# Designing a nanobody against a Flavobacteriaceae protein

The target is a carboxymuconolactone decarboxylase-like domain-containing protein from Flavobacteriaceae.

Target sequence: MKTTTGHVNTSVEIRQLELVRLRIGYINECPFAINLHYNELKSLGETDYKLLLVSVWREAPHFSEKEIALFTLTDYIISYENDMRPENVFALLKPHFNKEQITTLTQVVKQIDLWTRSIKHLKLITTCKNKVTKNVVI

Starting nanobody, numbered sequentially along the chain: QVQLQESGGGLVQAGGSLRLSCAASGSISSGDIMGWYRQAPGKEREFVAAINGVGYSAYADSVKGRFTISRDNAKNTVYLQMNSLKPEDTAVYYCAVLSVRGSGRVYWGQGTQVTVSS

Computed backbone of the complex, before any changes:
Amino acid sequence: MKTTTGHVNTSVEIRQLELVRLRIGYINECPFAINLHYNELKSLGETDYKLLLVSVWREAPHFSEKEIALFTLTDYIISYENDMRPENVFALLKPHFNKEQITTLTQVVKQIDLWTRSIKHLKLITTCKNKVTKNVVI
Amino acid sequence: QVQLQESGGGLVQAGGSLRLSCAASGSISSGDIMGWYRQAPGKEREFVAAINGVGYSAYADSVKGRFTISRDNAKNTVYLQMNSLKPEDTAVYYCAVLSVRGSGRVYWGQGTQVTVSS
């Protein structure tokens, strides 16, 4: 049990969390989230070409099976162009992620989805444009 | 639906410059990719450059340092500044929009001819 040390988030790699966050930034059309998470992934060694293609991952070659599972889960949770049954989604995830990891990813997806949509609705805020701030928190 | 209108192609001497433009009609979002592909006679269409709505860009290795892509979001227009042109840059250049919406549908322009003479 992970009650004492904050081990909950060590079971999902930061790169995986950032890919989910970038994907949601694209879906919700939030330039602030795109800019923040794109730059984090660049600092982790991802290429511009790959990171551009996250927006259209279904049509792009060369995403790994694990990355495809991440994007499938992400789109499924927020019901974005989703036509898959739950059992088929989890069948894609089982080879790559355990139950705790899927729970963590689901929570991250829900939190960033709510946050980016809330930011977009605030017409007085221009921070979704090109400025980078460290205020998008899980 | 997205419609694309390209301009700026033509004949130019080696070492010269051209600027291609492509205006998109319809809905374009921050995550959509606007870009350029090219096809020389007898060859497959190849990636040249792409840019998203927040300004991140990628280039084919063959054009890095010579070509610059830019995007005017207010006009839904992408530009390709082509400098130091070589005869091997001769091709039909196609504008593309890769849309986040519609399951990642790709929209293509008609193409514009670029011919680089020696």
């Amino acid at each position: 049990m992970k009650t004492t040390t904050g081990h909950v988030n060590t079971s999902v790699e930061i790169r995986q969390l950032e890919l989910v966050r970038l994907r949601i930034g694209y879906i919700n059309e939030c330039p602030f989230a795109i800019n923040l998470h794109y730059n984090e992934l660049k600092s982790l060694g991802e290429t511009d070409y790959k990171l551009l293609l996250v927006s259209v991952w279904r049509e792009a070659p060369h995403f790994s099976e694990k990355e495809i599972a991440l994007f499938t889960l992400t789109d499924y949770i927020i019901s974005y162009e989703n036509d898959m049954r739950p059992e088929n989604v989890f069948a894609l995830l089982k080879p790559h992620f355990n139950k705790e990891q899927i729970t963590t990813l689901t929570q991250v997806v829900k939190q960033i989805d709510l946050w980016t949509r809330s930011i977009k609705h605030l017409k007085l805020i221009t921070t979704c444009k090109n400025k980078v701030t460290k205020n998008v928190v899980i | 639906q997205v419609q694309l209108q390209e301009s700026g192609g033509g004949l130019v001497q080696a070492g010269g410059s051209l600027r291609l433009s492509c205006a998109a009609s319809g809905s374009i979002s921050s995550g959509d990719i606007m870009g350029w592909y090219r096809q020389a006679p007898g060859k497959e269409r190849e990636f040249v450059a792409a840019i998203n709505g927040v300004g991140y860009s990628a280039y084919a290795d063959s054009v890095k340092g010579r070509f610059t892509i830019s995007r005017d979001n207010a006009k839904n227009t992408v530009y390709l500044q082509m400098n130091s042109l070589k005869p091997e840059d001769t091709a039909v250049y196609y504008c593309a929009v890769l849309s986040v919406r519609g399951s990642g549908r790709v929209y293509w322009g008609q193409g514009t001819q670029v011919t680089v003479s020696s």

All structures and binding outcomes here are computed, not measured.

## R101S and G104P

Problem: With the starting design as the reference, what do the CDR3 swaps R101S and G104P do?

Solution: Predicted affinity falls sharply, and the reference stays. R101S removes a salt bridge to target E29, while G104P stiffens the loop near target V56 and E59. Either could be responsible, and the mutant cannot be placed reliably on the target.

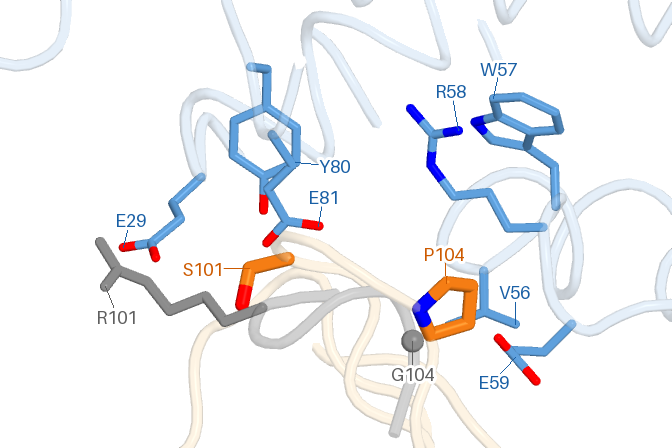
R101S and G104P overlaid on the earlier pose, with old side chains gray, new ones orange, and target residues including E29, V56 and E59 blue. These views use one predicted model apiece and draw its polar contacts as dashes; some don't hold up in repeat predictions, and the text doesn't count them.

## G53A and V106I

Problem: What if G53A in CDR2 and V106I in CDR3 each add a carbon?

Solution: The pair is predicted to improve binding and becomes the reference. I106 reaches target E59, where valine had no lasting contact, while binder position 53 still has no steady partner. The longer reach may explain the gain, though neither swap is tested alone.

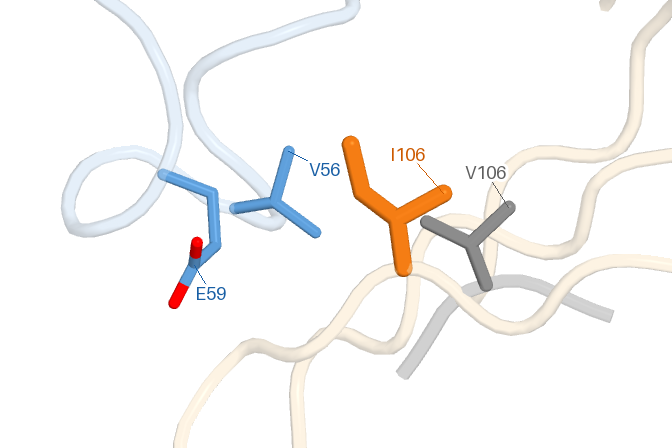
V106I beside target V56 and E59.

## L98F and S103G

Problem: How does CDR3 respond to L98F with S103G?

Solution: This mutant comes out behind in the prediction and is dropped. F98 rests against target V56 as leucine did, and binder position 103 remains peripheral. Elsewhere, binder V100 loses its packing with target Y26, which may contribute.

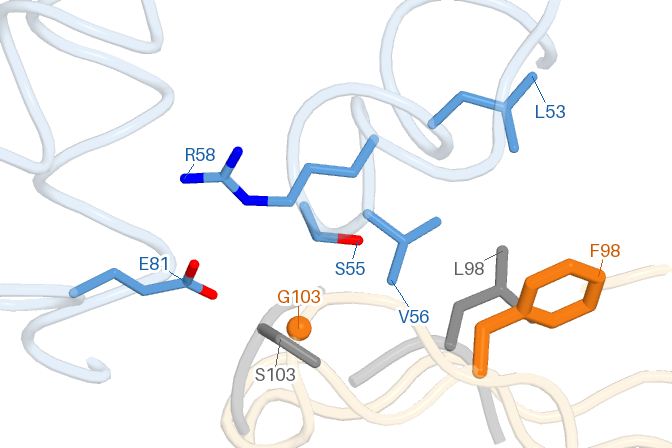
L98F and S103G near target V56, R58 and E81.

## Y56N

Problem: What follows when Y56N trades a CDR2 aromatic ring for a small amide?

Solution: Predicted affinity rises greatly, making this the reference. Tyrosine hydrogen-bonded to target N35 and N39 and lay against Y38; asparagine keeps only the Y38 contact. Lost contacts do not explain a gain, but the bulky ring may have fitted awkwardly against this helix.

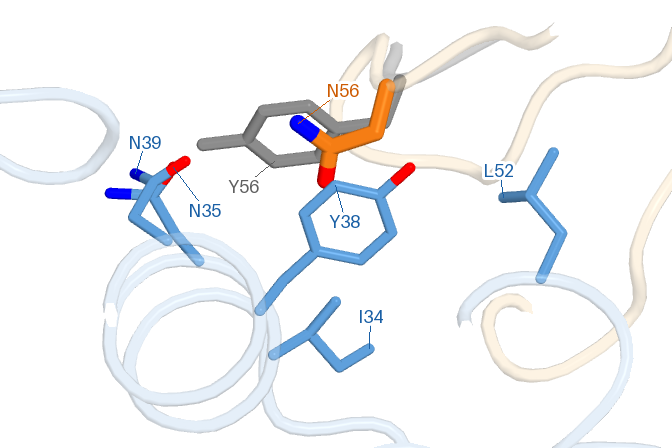
Y56N facing target N35, Y38 and N39.

## G31D and A50V

Problem: What comes of enlarging two small residues, with G31D in CDR1 and A50V in CDR2?

Solution: The swaps are expected to reduce affinity severely, and neither is kept. Binder G31 lay close to target Y26, E29 and S55, and A50 brushed target L52. No dependable pose emerges for the mutant, so repulsion from E29 and crowding at L52 are only possibilities.

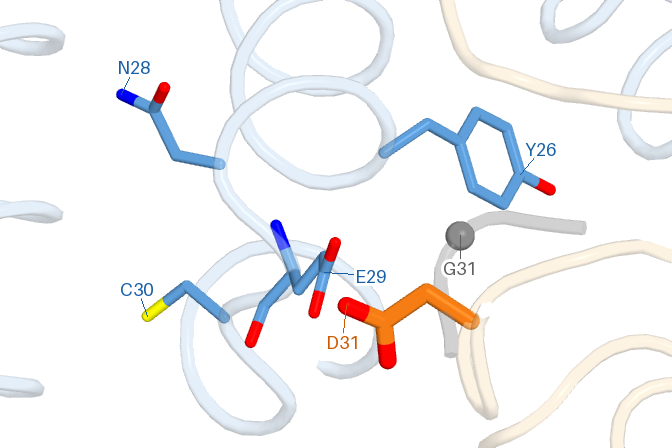
G31D overlaid on the earlier pose, near target Y26 and E29.

## N52M

Problem: How does a longer, hydrophobic side chain fare in CDR2, through N52M?

Solution: It is inferior by the score, so asparagine stays. Methionine keeps the contact with target L52 and adds I34 and Y38, but binder V54 leaves target P31 and binder V100 leaves target I27. Accommodating the extra length may disturb packing elsewhere.

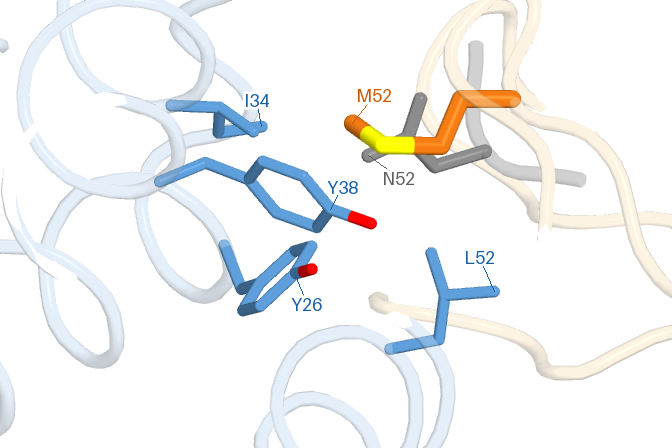
N52M among target I34, Y38 and L52.

## L98G and S103T

Problem: What happens in CDR3 when L98G removes a side chain and S103T adds a methyl group?

Solution: Predicted affinity is about unchanged, and the reference stands. G98 only grazes target V56, and T103 lacks serine's backbone hydrogen bond to target E81. New contacts, including a hydrogen bond from binder N52 to target Y26, may compensate.

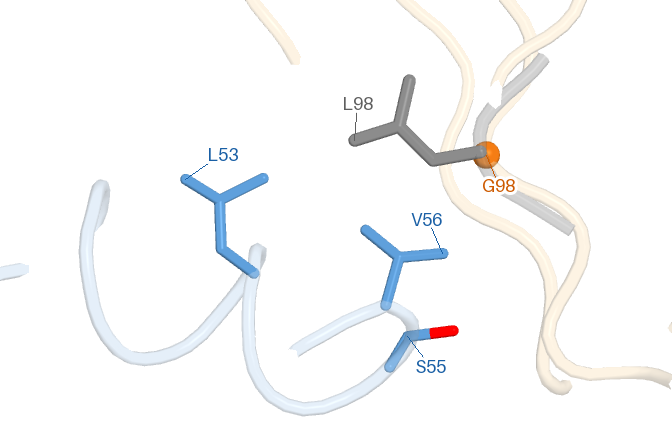
L98G near target L53, S55 and V56.

## L98V and R105K

Problem: Where do two conservative CDR3 swaps, L98V and R105K, leave the design?

Solution: It comes out far behind in the prediction, so both are discarded. V98 still meets target V56, while K105 loses arginine's faint contact there. Binder Y37, in the framework, also loses its hydrogen bond to target Y49. These modest changes do not fully explain so large a drop.

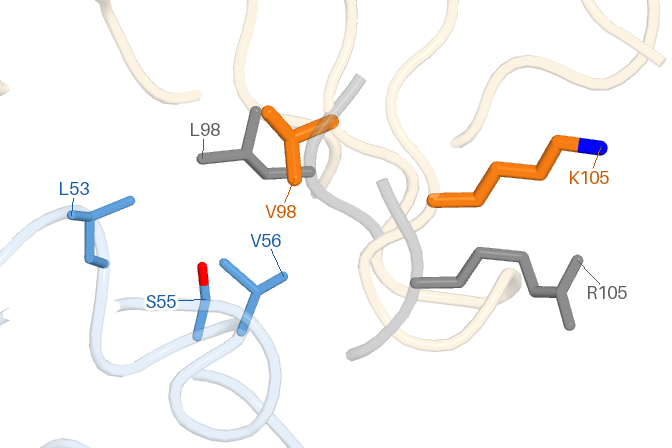
L98V and R105K near target S55 and V56.

## S30D and L98I

Problem: What about S30D in CDR1 together with L98I in CDR3?

Solution: They are predicted to impair binding strongly, and the reference holds. Binder S30 sat against target E29, so aspartate brings two negative charges together. I98 retains the contact with target V56. Repulsion is a plausible cause, although isoleucine's branching near the backbone could also matter.

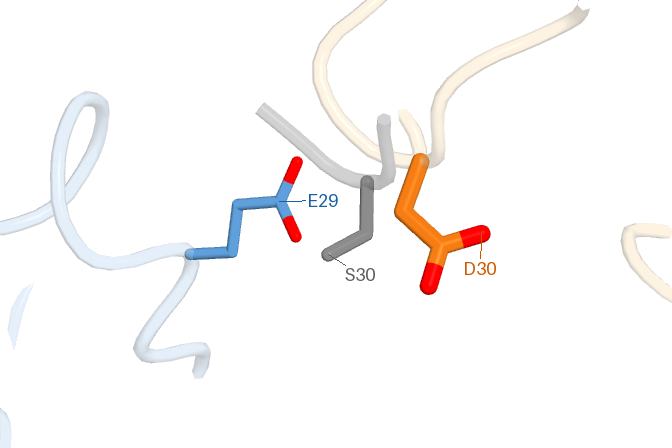
S30D next to target E29.

## I33V and G102P

Problem: Suppose I33V trims a CDR1 side chain while G102P stiffens CDR3. Which way does the prediction go?

Solution: The mutant comes out ahead in the prediction and becomes the reference. V33 keeps isoleucine's contacts with target Y26, L52 and S55. P102 exchanges glycine's backbone hydrogen bond to target E81 for one to R58, and nestles against target I27 and D75. The pose shifts, with binder V54 forming a backbone hydrogen bond to target T133. Proline may hold the loop in a useful shape, but the credit belongs to the pair.

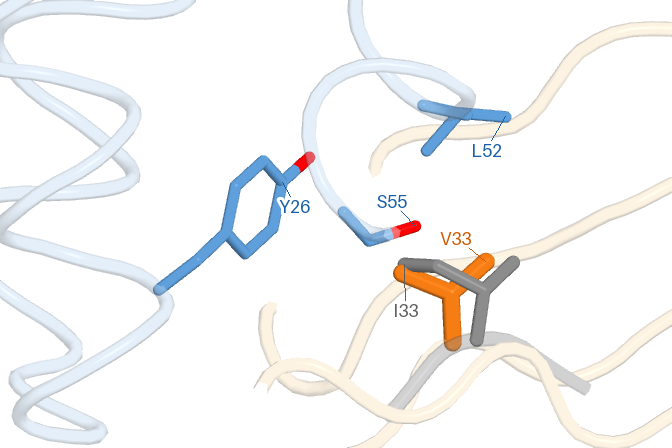
I33V beside target Y26, L52 and S55.

## N52D

Problem: N52D keeps the shape of this CDR2 residue but adds a charge. Does that matter?

Solution: Predicted affinity falls, and N52 remains. Aspartate preserves the hydrogen bond to target Y26 and the contact with L52, yet binder R71 loses its backbone pairing with target N135 and V137. Partly burying a charge may also be costly.

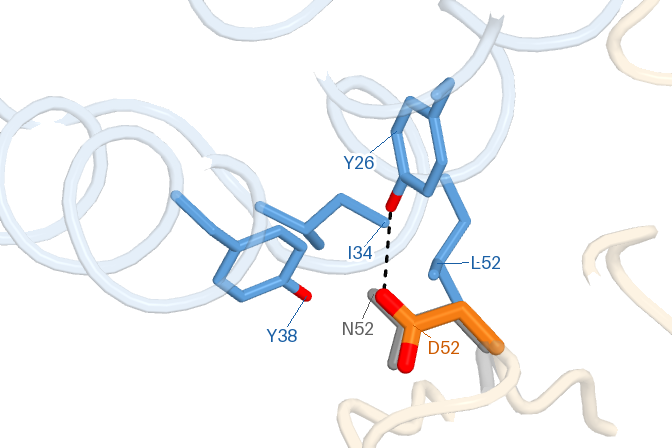
N52D near target Y26 and L52.

## N56D and P102T

Problem: What results from combining N56D in CDR2 with P102T in CDR3?

Solution: The mutant is far inferior by the score and is set aside. It adopts a different pose, in which D56 leaves target Y38 and T102 only skims target E18 and L36, giving up proline's contacts. The new charge, the looser loop or both could be at fault.

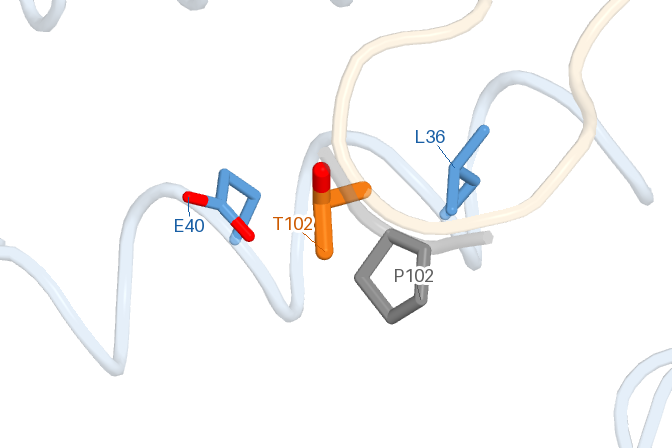
P102T near target L36 and E40, with the earlier binder overlaid on the new pose.

## V100F and R105L

Problem: How does a more hydrophobic CDR3, with V100F and R105L, compare?

Solution: Predicted affinity falls steeply, leaving the reference in place. F100 touches more of the target, adding I27, S55 and Y80, but lacks valine's backbone hydrogen bond to target R23. L105 forfeits the salt bridge to target E59. The added packing apparently cannot replace these polar links.

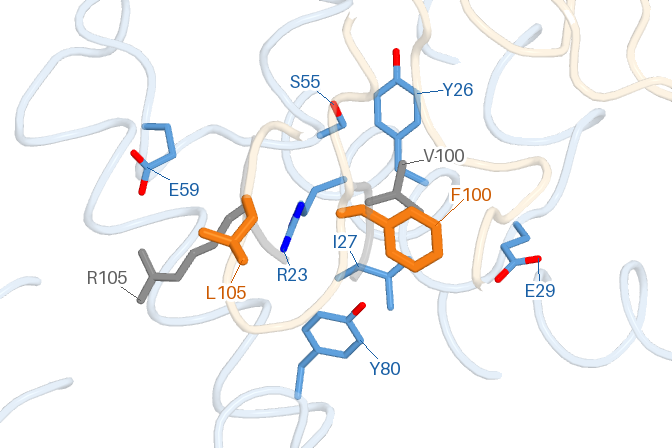
V100F and R105L with target R23, Y26, E59 and Y80.

## G31M and L98F

Problem: What does L98F in CDR3 do when its partner is G31M in CDR1?

Solution: The mutant finishes roughly level in the prediction and is not adopted. M31 reaches target E29 and P31, and F98 spreads across target L52, L53 and V56. Meanwhile binder V33 loses target Y26 and S55, so gains and losses may cancel.

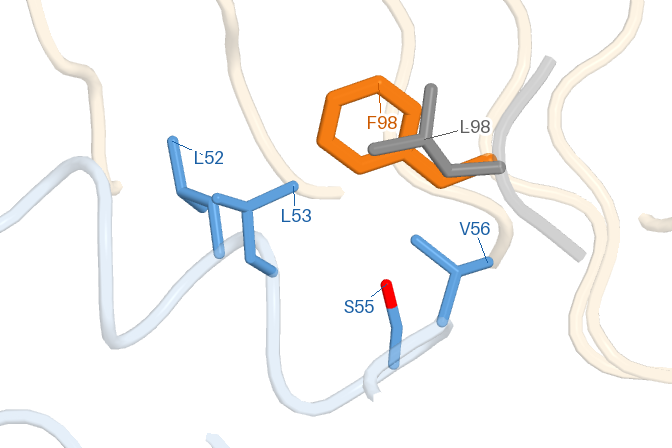
L98F beside target L52, L53 and V56.

## N56Q

Problem: What if N56Q lengthens this CDR2 amide by one carbon?

Solution: Expected affinity hardly moves, and the reference is retained. Glutamine stays against target Y38 and adds a hydrogen bond to N35, while the binder loses backbone bonds to target T133 and N135. Either neutral amide seems acceptable here.

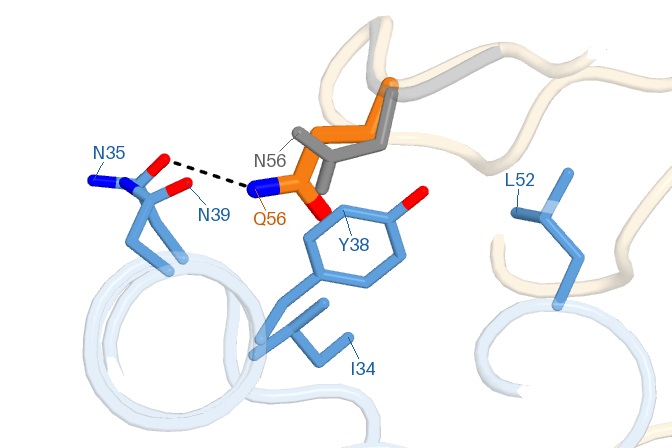
N56Q facing target N35 and Y38.

## What this target wants from a binder

The best design carries I33V, G53A, Y56N, G102P and V106I, which together are expected to enhance affinity greatly over the start.

Final sequence: QVQLQESGGGLVQAGGSLRLSCAASGSISSGDVMGWYRQAPGKEREFVAAINAVGNSAYADSVKGRFTISRDNAKNTVYLQMNSLKPEDTAVYYCAVLSVRPSGRIYWGQGTQVTVSS

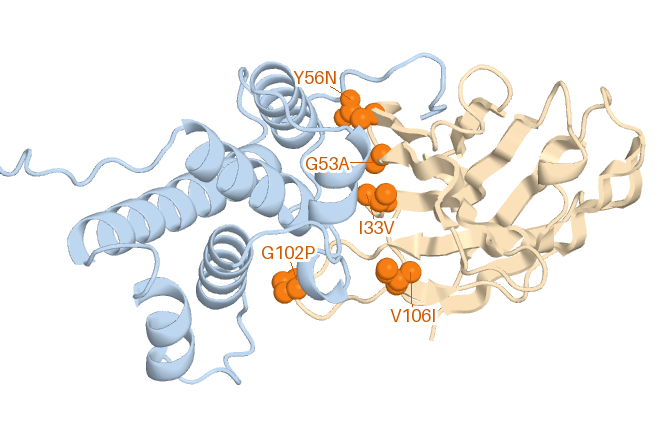
The final complex, with the target pale blue, the binder pale orange and the changed side chains as orange spheres.

In CDR2, the predictions favor neutral amides: asparagine at binder position 52, against target Y26 and L52, and asparagine or glutamine at 56, against target Y38. Replacing tyrosine at 56 is the only gain traced to a single swap.

They also favor compact nonpolar side chains on the binder: V33 and V100 around target Y26, P102 against target I27 and D75, and I106 against target V56 and E59, with R105 supplying a positive charge for E59. Support for these comes from paired swaps. The modelled framework contributes too, with Y37 and F47 meeting target Y49, and R71 and N73 pairing with the backbone of the target's tail.

Binder position 98 is less clear: leucine serves, glycine and phenylalanine can be tolerated, and valine and isoleucine appear only in mutants that fall far behind.

The predictions argue against methionine or aspartate at binder position 52 and, less certainly, against aspartate at 30, 31 or 56, proline at 104, and removing R101 or R105. Extra contacts alone do not ensure better predicted binding.